Engineer: Which surface of the target, a MoaD/ThiS family protein from Maribrevibacterium harenarium, does this 64-residue minibinder cover?

Target: MTCVKPLIRVSLSKKPACSPSKGVKVVIGVVPMKINVLFFASAKDVFRCAATDVVLEEACTVLALKQQLASQFDVPLAEVEKLRASIDQDFARDEDLVDPQQHREVALFPPVTGG

Starting binder: PSHLGFRITLRRVSAATRRRIRRFFRESGVASVALRRERIRYMLRRNGEKNASFSVEAFEVPPQ

Co-folded model of the target and the binder:
């Protein structure tokens, strides 16, 4: 994983008024944005939980979120990429953006199962 | 292939929530009765439908 993310960093601006203001990305003074990820049906068995919170500093695609979850839970990426997703109850594709400032939840659920 | 139709009955559910539930299943193609029930419970709770009830029935769809 050598991708450089637009990460939270502190940088002090050259405008040191009372608020050293923008360009500073510190953990201090930044509220982490959380997305609640829900697992339905067999996805709960894959991740061994029904839900988890994920901290996102900025929007990412559904695919990127799946990749992070696979790494974090030590689950084969291929198993996670098979799952379908929804963002705040609306069906979503891998290319759709999850924006922690606008969305609260992502659900992952298995693809069509034989019936 | 397993081509099941699903009959979903929603009682005391707002029109907006009904539309959201039906759109989700139309777009996602979920085929499991159990998964549909689990999903509907979640969506009803998420939308504050506290007095709602529902049923999901599967039936065989004739070949088309």
């Amino acid at each position: 994983m050598t991708c450089v993310k637009p990460l939270i960093r502190v940088s002090l601006s050259k405008k040191p008024a009372c608020s050293p203001s923008k360009g500073v990305k510190v953990v201090i003074g930044v509220v982490p944005m959380k997305i609640n990820v829900l697992f339905f049906a067999s996805a709960k068995d894959v991740f061994r939980c029904a839900a988890t919170d994920v901290v996102l500093e900025e929007a990412c695609t559904v695919l990127a979120l799946k990749q992070q979850l696979a790494s974090q839970f030590d689950v084969p990426l291929a198993e996670v990429e098979k799952l379908r997703a929804s963002i705040d109850q609306d069906f979503a594709r891998d290319e759709d953006l999850v924006d922690p400032q606008q969305h609260r939840e992502v659900a992952l659920f298995p693809p069509v199962t034989g019936g | 292939p397993s081509h099941l139709g699903f009959r979903i009955t929603l009682r005391r559910v707002s029109a907006a929530t009904r539309r959201r539930i039906r759109r989700f299943f139309r777009e996602s193609g979920v085929a499991s009765v159990a998964l549909r029930r689990e999903r509907i419970r979640y969506m009803l709770r998420r939308n504050g439908e506290k007095n709602a009830s529902f049923s999901v029935e599967a039936f065989e769809v004739p070949p088309q």

Analyst: Its two helices lie across strands bearing target F40 and F109, and a neighbouring loop with Q89 and F91. All structures and binding outcomes here are computer predictions, not measurements.

Engineer: What happens with binder mutations R20E, E27D and R39K?

Analyst: The mutant is predicted to be strongly deleterious. Originally, binder R20 and E27 rest on target Q89 and F91, while binder R39 lies against target F40 and hydrogen-bonds to S86 and the Q89 backbone. Lysine may not reproduce those bonds, but the mutant has no reliable placement to inspect.

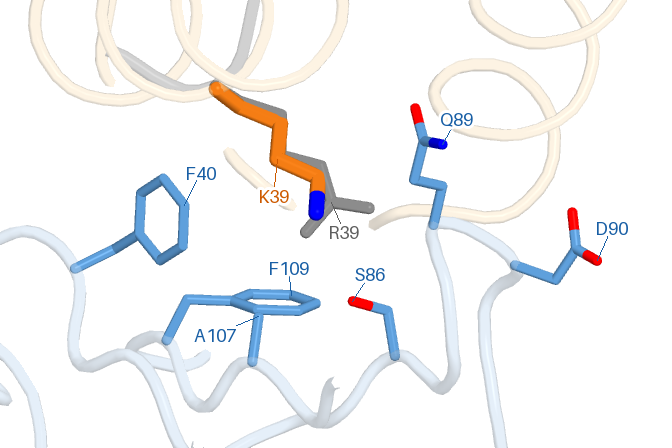
Binder R39K, overlaid on the earlier pose near target F40, S86 and Q89, with the old side chain gray, the new one orange and target residues blue. Throughout, dashed lines are the polar contacts of just the one model drawn; the discussion ignores those that don't recur across predictions.

Engineer: And R39K with L4Y?

Analyst: The prediction is again strongly deleterious, leaving the binding mode uncertain. Binder L4, in the first strand, has no stable contact to lose, so suspicion falls on the recurring lysine.

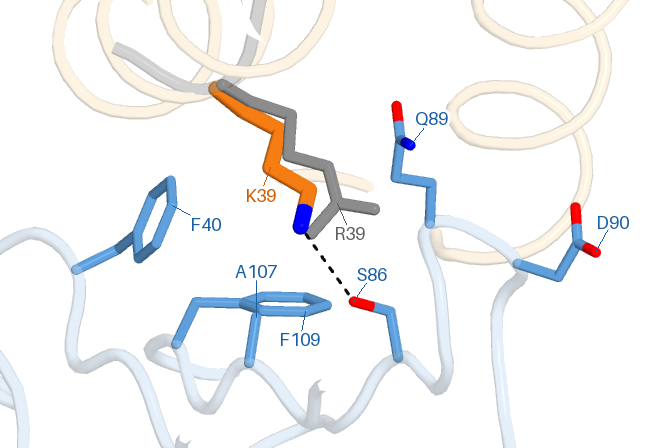
Binder R39K beside target F40, S86 and Q89.

Engineer: How about S32L and M43L?

Analyst: They are predicted to be highly deleterious. Binder S32, in a loop, only grazes target T113, and binder M43, in helix 2, leans on target Q89. Branched leucine might fit worse than flexible methionine, though no dependable complex shows this.

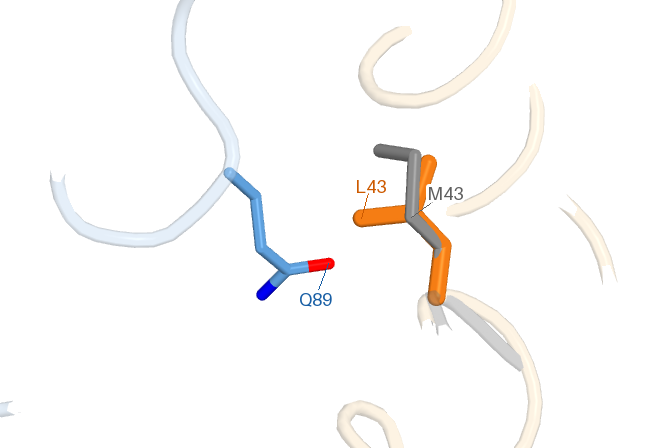
Binder M43L, overlaid on the earlier pose beside target Q89.

Engineer: What do L35I and R46M do?

Analyst: A large deleterious effect is predicted, with no settled pose. Both sit in helix 2, where binder L35 nestles against target F40, F109 and P110, and binder R46 forms salt bridges with target D88 and E105. Methionine cannot pair with those acids, and isoleucine reshapes the hydrophobic contact.

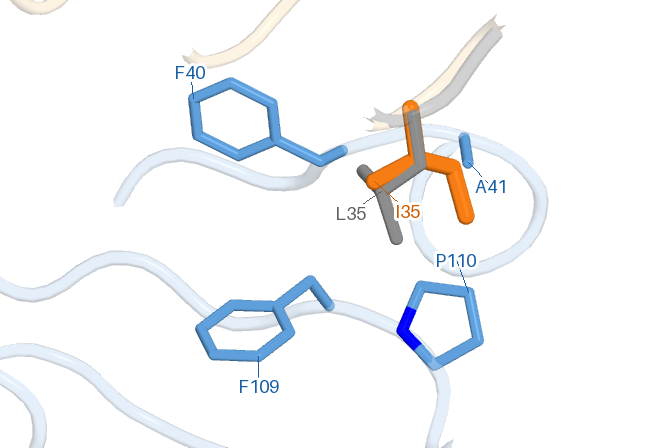
Binder L35I among target F40, F109 and P110.

Engineer: F24Y with L35M?

Analyst: This pair is predicted to be severely deleterious, and its placement is unclear. Binder F24, in helix 1, meets target S86, F91 and F109. An added hydroxyl, or methionine's different shape at binder 35, could disturb this largely aromatic patch.

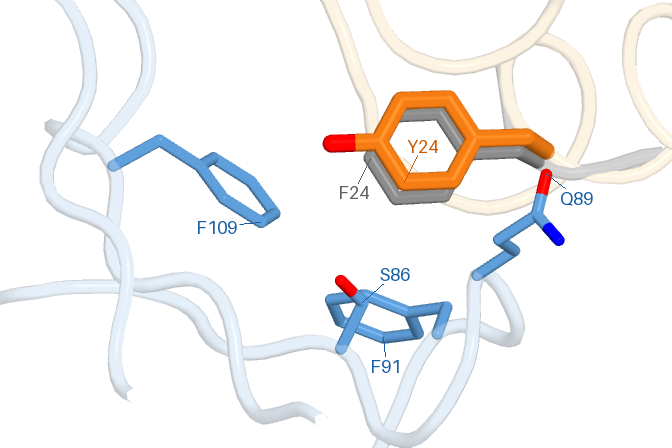
Binder F24Y, overlaid on the earlier pose near target S86, F91 and F109.

Engineer: What about L4E, F24H and M43H?

Analyst: Strongly deleterious is the prediction, without a trustworthy complex. Histidines are more polar than the binder side chains they replace against target F91, F109 and Q89, which plausibly weakens packing.

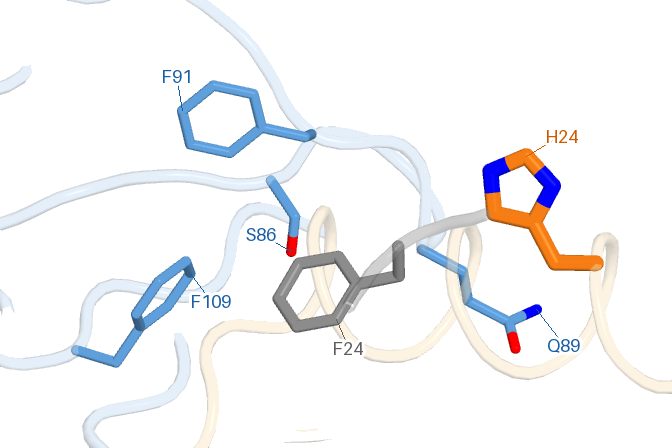
Binder F24H, overlaid on the earlier pose near target F91 and F109.

Engineer: And R20A, S32Y and L35F?

Analyst: Together they are predicted to be highly deleterious. Alanine at binder 20 is probably too short to reach target Q89, and phenylalanine at binder 35 may crowd target F40 and F109. With the docking unresolved, both are inferences.

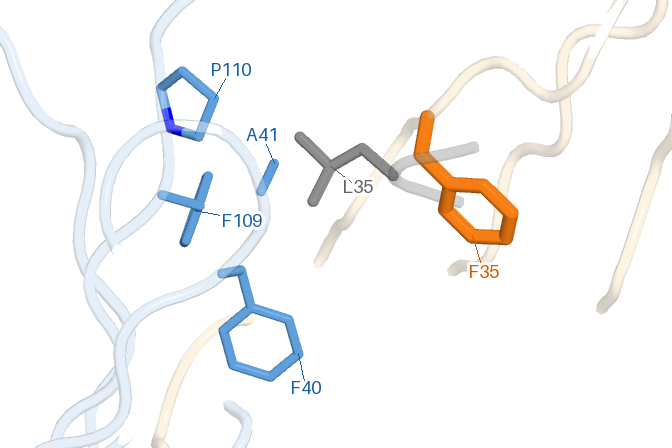
Binder L35F, overlaid on the earlier pose among target F40, F109 and P110.

Engineer: How do L4H, L35M and R46Y fare?

Analyst: The predicted effect is severely deleterious, and no clear pose emerges. Tyrosine at binder 46 lacks the charge that pairs with target D88 and E105, though the other mutations may contribute.

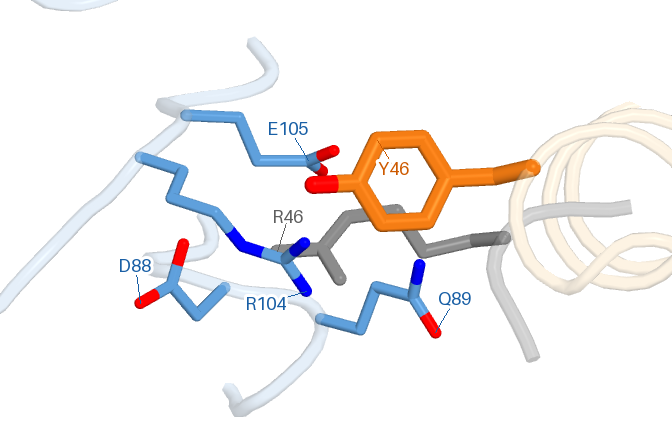
Binder R46Y near target D88, Q89 and E105.

Engineer: What of L35T and R46K?

Analyst: They are predicted to be strongly deleterious, with an uncertain interface. Lysine keeps the charge at binder 46, so either arginine's reach and geometry matter, or small, polar threonine at binder 35 covers the target phenylalanines poorly, or both.

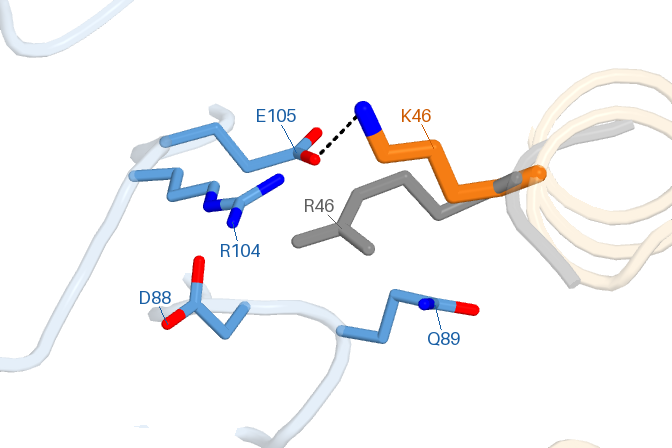
Binder R46K near target D88 and E105.

Engineer: R20I and Y42M?

Analyst: This mutant is predicted to be highly deleterious and cannot be placed reliably. Binder Y42, in helix 2, lies against target L38, F40, Q89 and E105, hydrogen-bonding to the last. Methionine has neither its ring nor its hydroxyl, and binder 20 also loses the arginine touching target Q89.

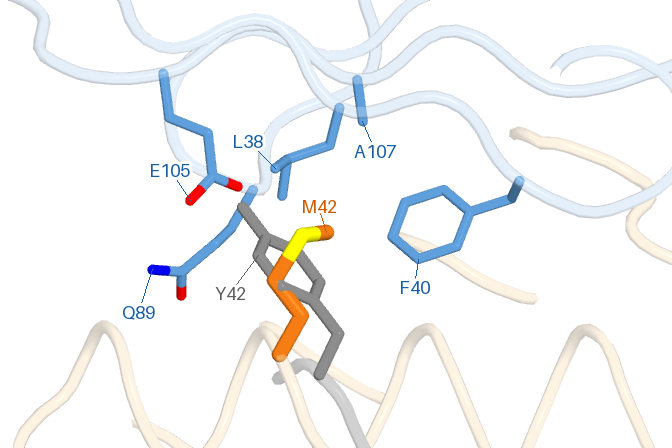
Binder Y42M among target L38, F40, Q89 and E105.

Engineer: And R20L with Y42N?

Analyst: Here too the prediction is strongly deleterious, with no convincing pose. Asparagine can hydrogen-bond, but is probably too short to span target L38, F40 and E105 as tyrosine does. Binder 20 changes again, so the blame cannot be separated.

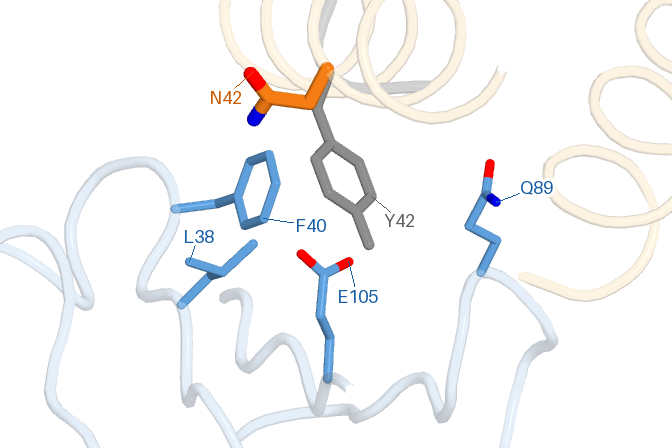
Binder Y42N, overlaid on the earlier pose near target L38, F40 and E105.

Engineer: What comes of A31E and R39L?

Analyst: They are predicted to be beneficial, and this mutant becomes the current lead. In the binder loop, A31 only skims target V112 and T113, whereas E31 sits against target G114. Binder L39 gives up arginine's hydrogen bonds but contacts target F109 as well as F40, so a hydrophobic side chain may suit that aromatic surface. Elsewhere, binder R20 gains a hydrogen bond to the target D88 backbone, while binder L35 loses target F40 and binder R46 loses its D88 salt bridge. Neither mutation can claim the gain alone.

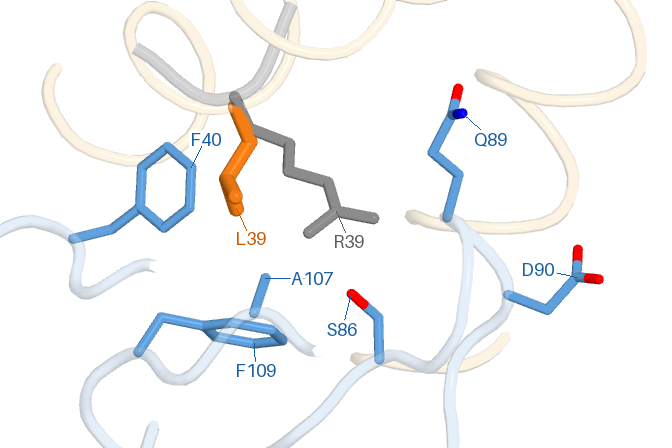
Binder R39L near target F40, S86 and F109.

Engineer: On that lead, what do L39Y, R45E and E60Y do?

Analyst: The combination is predicted to be beneficial, so it takes over as the current lead, keeping E31. Binder Y39 leaves target F109, lies against F40 and Q89, and restores hydrogen bonds to S86 and the Q89 backbone. It plausibly combines hydrophobic packing with arginine's polar reach. Binder L35 regains target F40, although binder R23 loses a salt bridge to target D90, and binder F24 and Y42 stop packing against target S86 and E105, respectively. Binder 45 and 60 make no lasting target contact before or after, but may help indirectly.

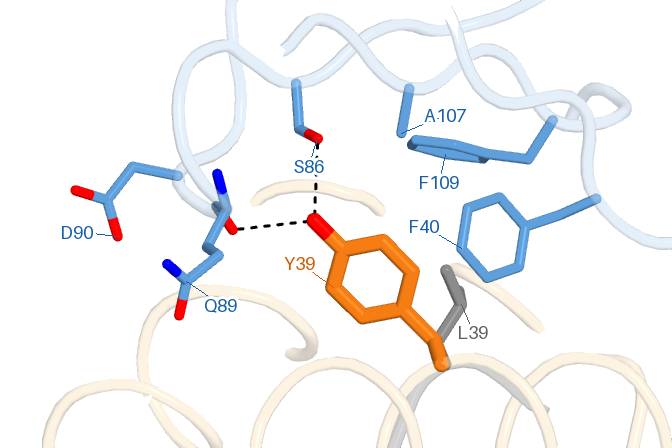
Binder L39Y near target F40, S86 and Q89.

Engineer: What about V30I and R46L?

Analyst: Against the current lead, they are predicted to be severely deleterious, leaving no reliable pose. Leucine cannot keep binder R46's salt bridge to target E105, and isoleucine adds bulk where binder V30, in the loop, meets target F109.

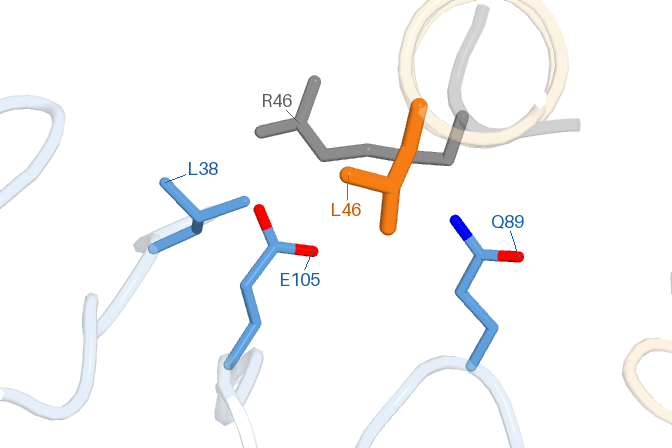
Binder R46L near target Q89 and E105.

Engineer: And L4I, T9R and E31D?

Analyst: These are predicted to be neutral, so the current lead stays. Binder D31 keeps glutamate's contact with target V112 and adds a hydrogen bond to the G114 backbone. Binder 4 loses a faint touch with target G115, and binder 9 has no stable contact either way. An extra hydrogen bond need not improve a design.

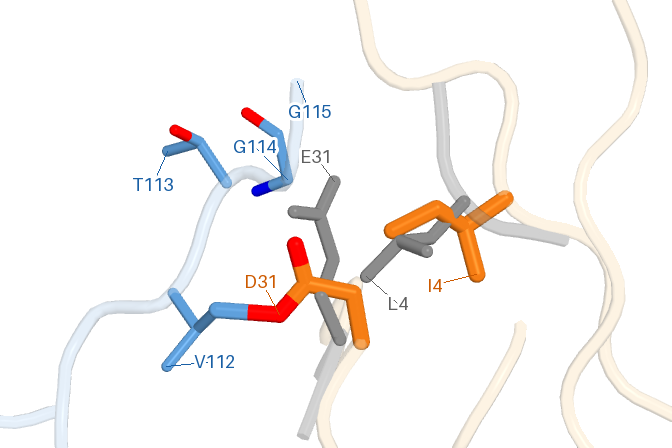
Binder E31D and L4I near target V112, G114 and G115.

Engineer: Y39W with R46Q?

Analyst: The prediction is strongly deleterious. Binder W39 contacts target F40, S86, Q89 and A107 but lacks tyrosine's hydrogen bonds. Binder Q46 still touches target Q89 but loses the E105 salt bridge. Since leucine at binder 39 also lacks those hydrogen bonds, tryptophan's bulk or the missing salt bridge seems the likelier cause.

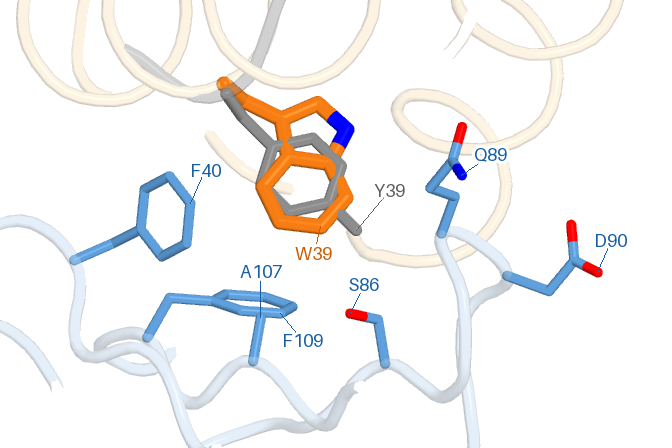
Binder Y39W among target F40, S86, Q89 and A107.

Engineer: How about L4F, E31Q and Y39N?

Analyst: This mutant is predicted to be highly deleterious, with its placement in doubt. Asparagine at binder 39 probably covers too little of target F40, though binder 31 also loses its charge beside target V112.

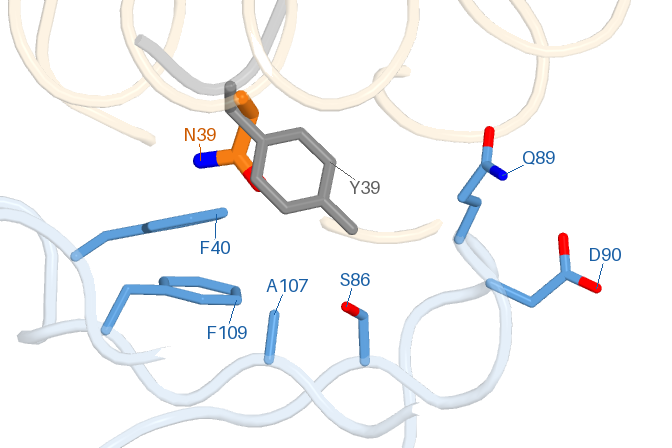
Binder Y39N near target F40, S86 and Q89.

Engineer: What do F24L, E27R and N47H give?

Analyst: A large deleterious change is predicted, and no firm pose. The mutations remove the binder's ring against target F91 and F109, reverse a charge beside F91, and replace binder N47, which hydrogen-bonds to target Q89. Any could matter.

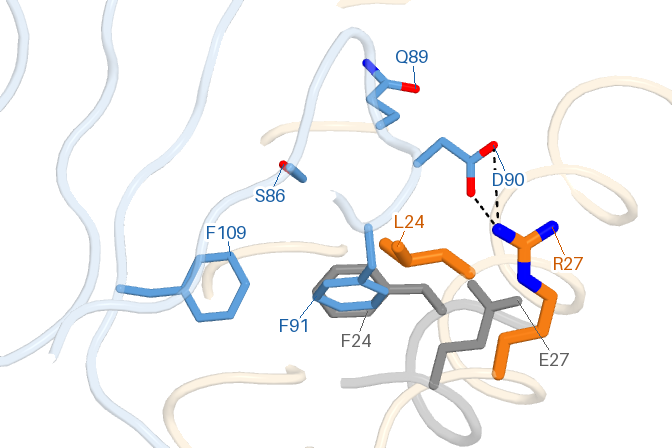
Binder F24L and E27R near target F91 and F109.

Engineer: And R20I with R46F?

Analyst: They are predicted to be severely deleterious, with no dependable complex. In the current lead, binder R20 hydrogen-bonds to target Q89 and the D88 backbone and forms a salt bridge with D90, while binder R46 pairs with target E105. Hydrophobic replacements can supply none of this.

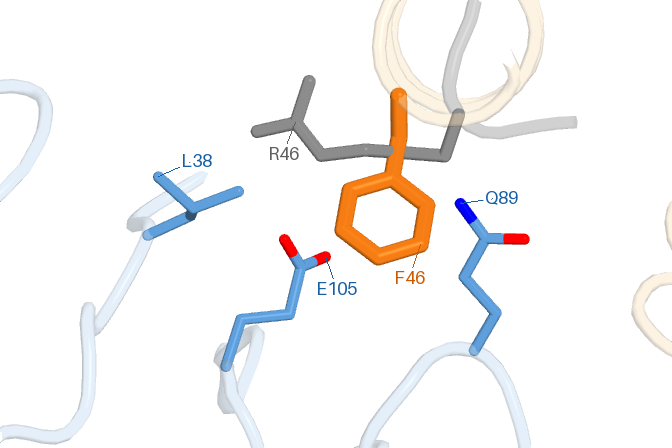
Binder R46F near target L38, Q89 and E105.

Engineer: Which design is best overall?

Analyst: The current lead, carrying A31E, R39Y, R45E and E60Y. It is predicted to be far better than the start, with a confidently modelled interface.

Final binder: PSHLGFRITLRRVSAATRRRIRRFFRESGVESVALRREYIRYMLERNGEKNASFSVEAFYVPPQ

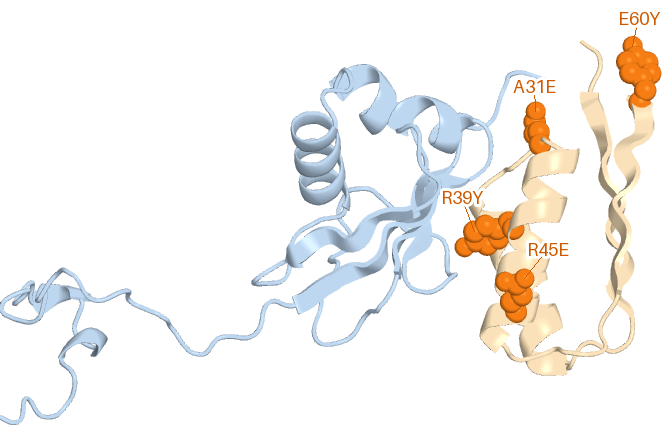
The final complex, with the target pale blue, the binder pale orange and side chains that differ from the start as orange spheres.

Engineer: So what does this target want from a binder?

Analyst: The predictions favor hydrophobic cover for target F40, F91 and F109, supplied by binder F24, V30 and L35. They favor tyrosines at binder 39 and 42, with rings against target F40 and hydrogen bonds to target S86, Q89 and E105. Around that core, the favored design has binder R20 and R46 facing target D90 and E105, binder E38 pairing with target K44, and binder M43 and N47 meeting target Q89. Either acid appears acceptable at binder 31.

The predictions argue against replacing binder R20, F24, L35, Y42 or R46, even with similar residues, and against lysine, asparagine or tryptophan at binder 39. Because mutations always come in groups, each of these preferences remains an inference.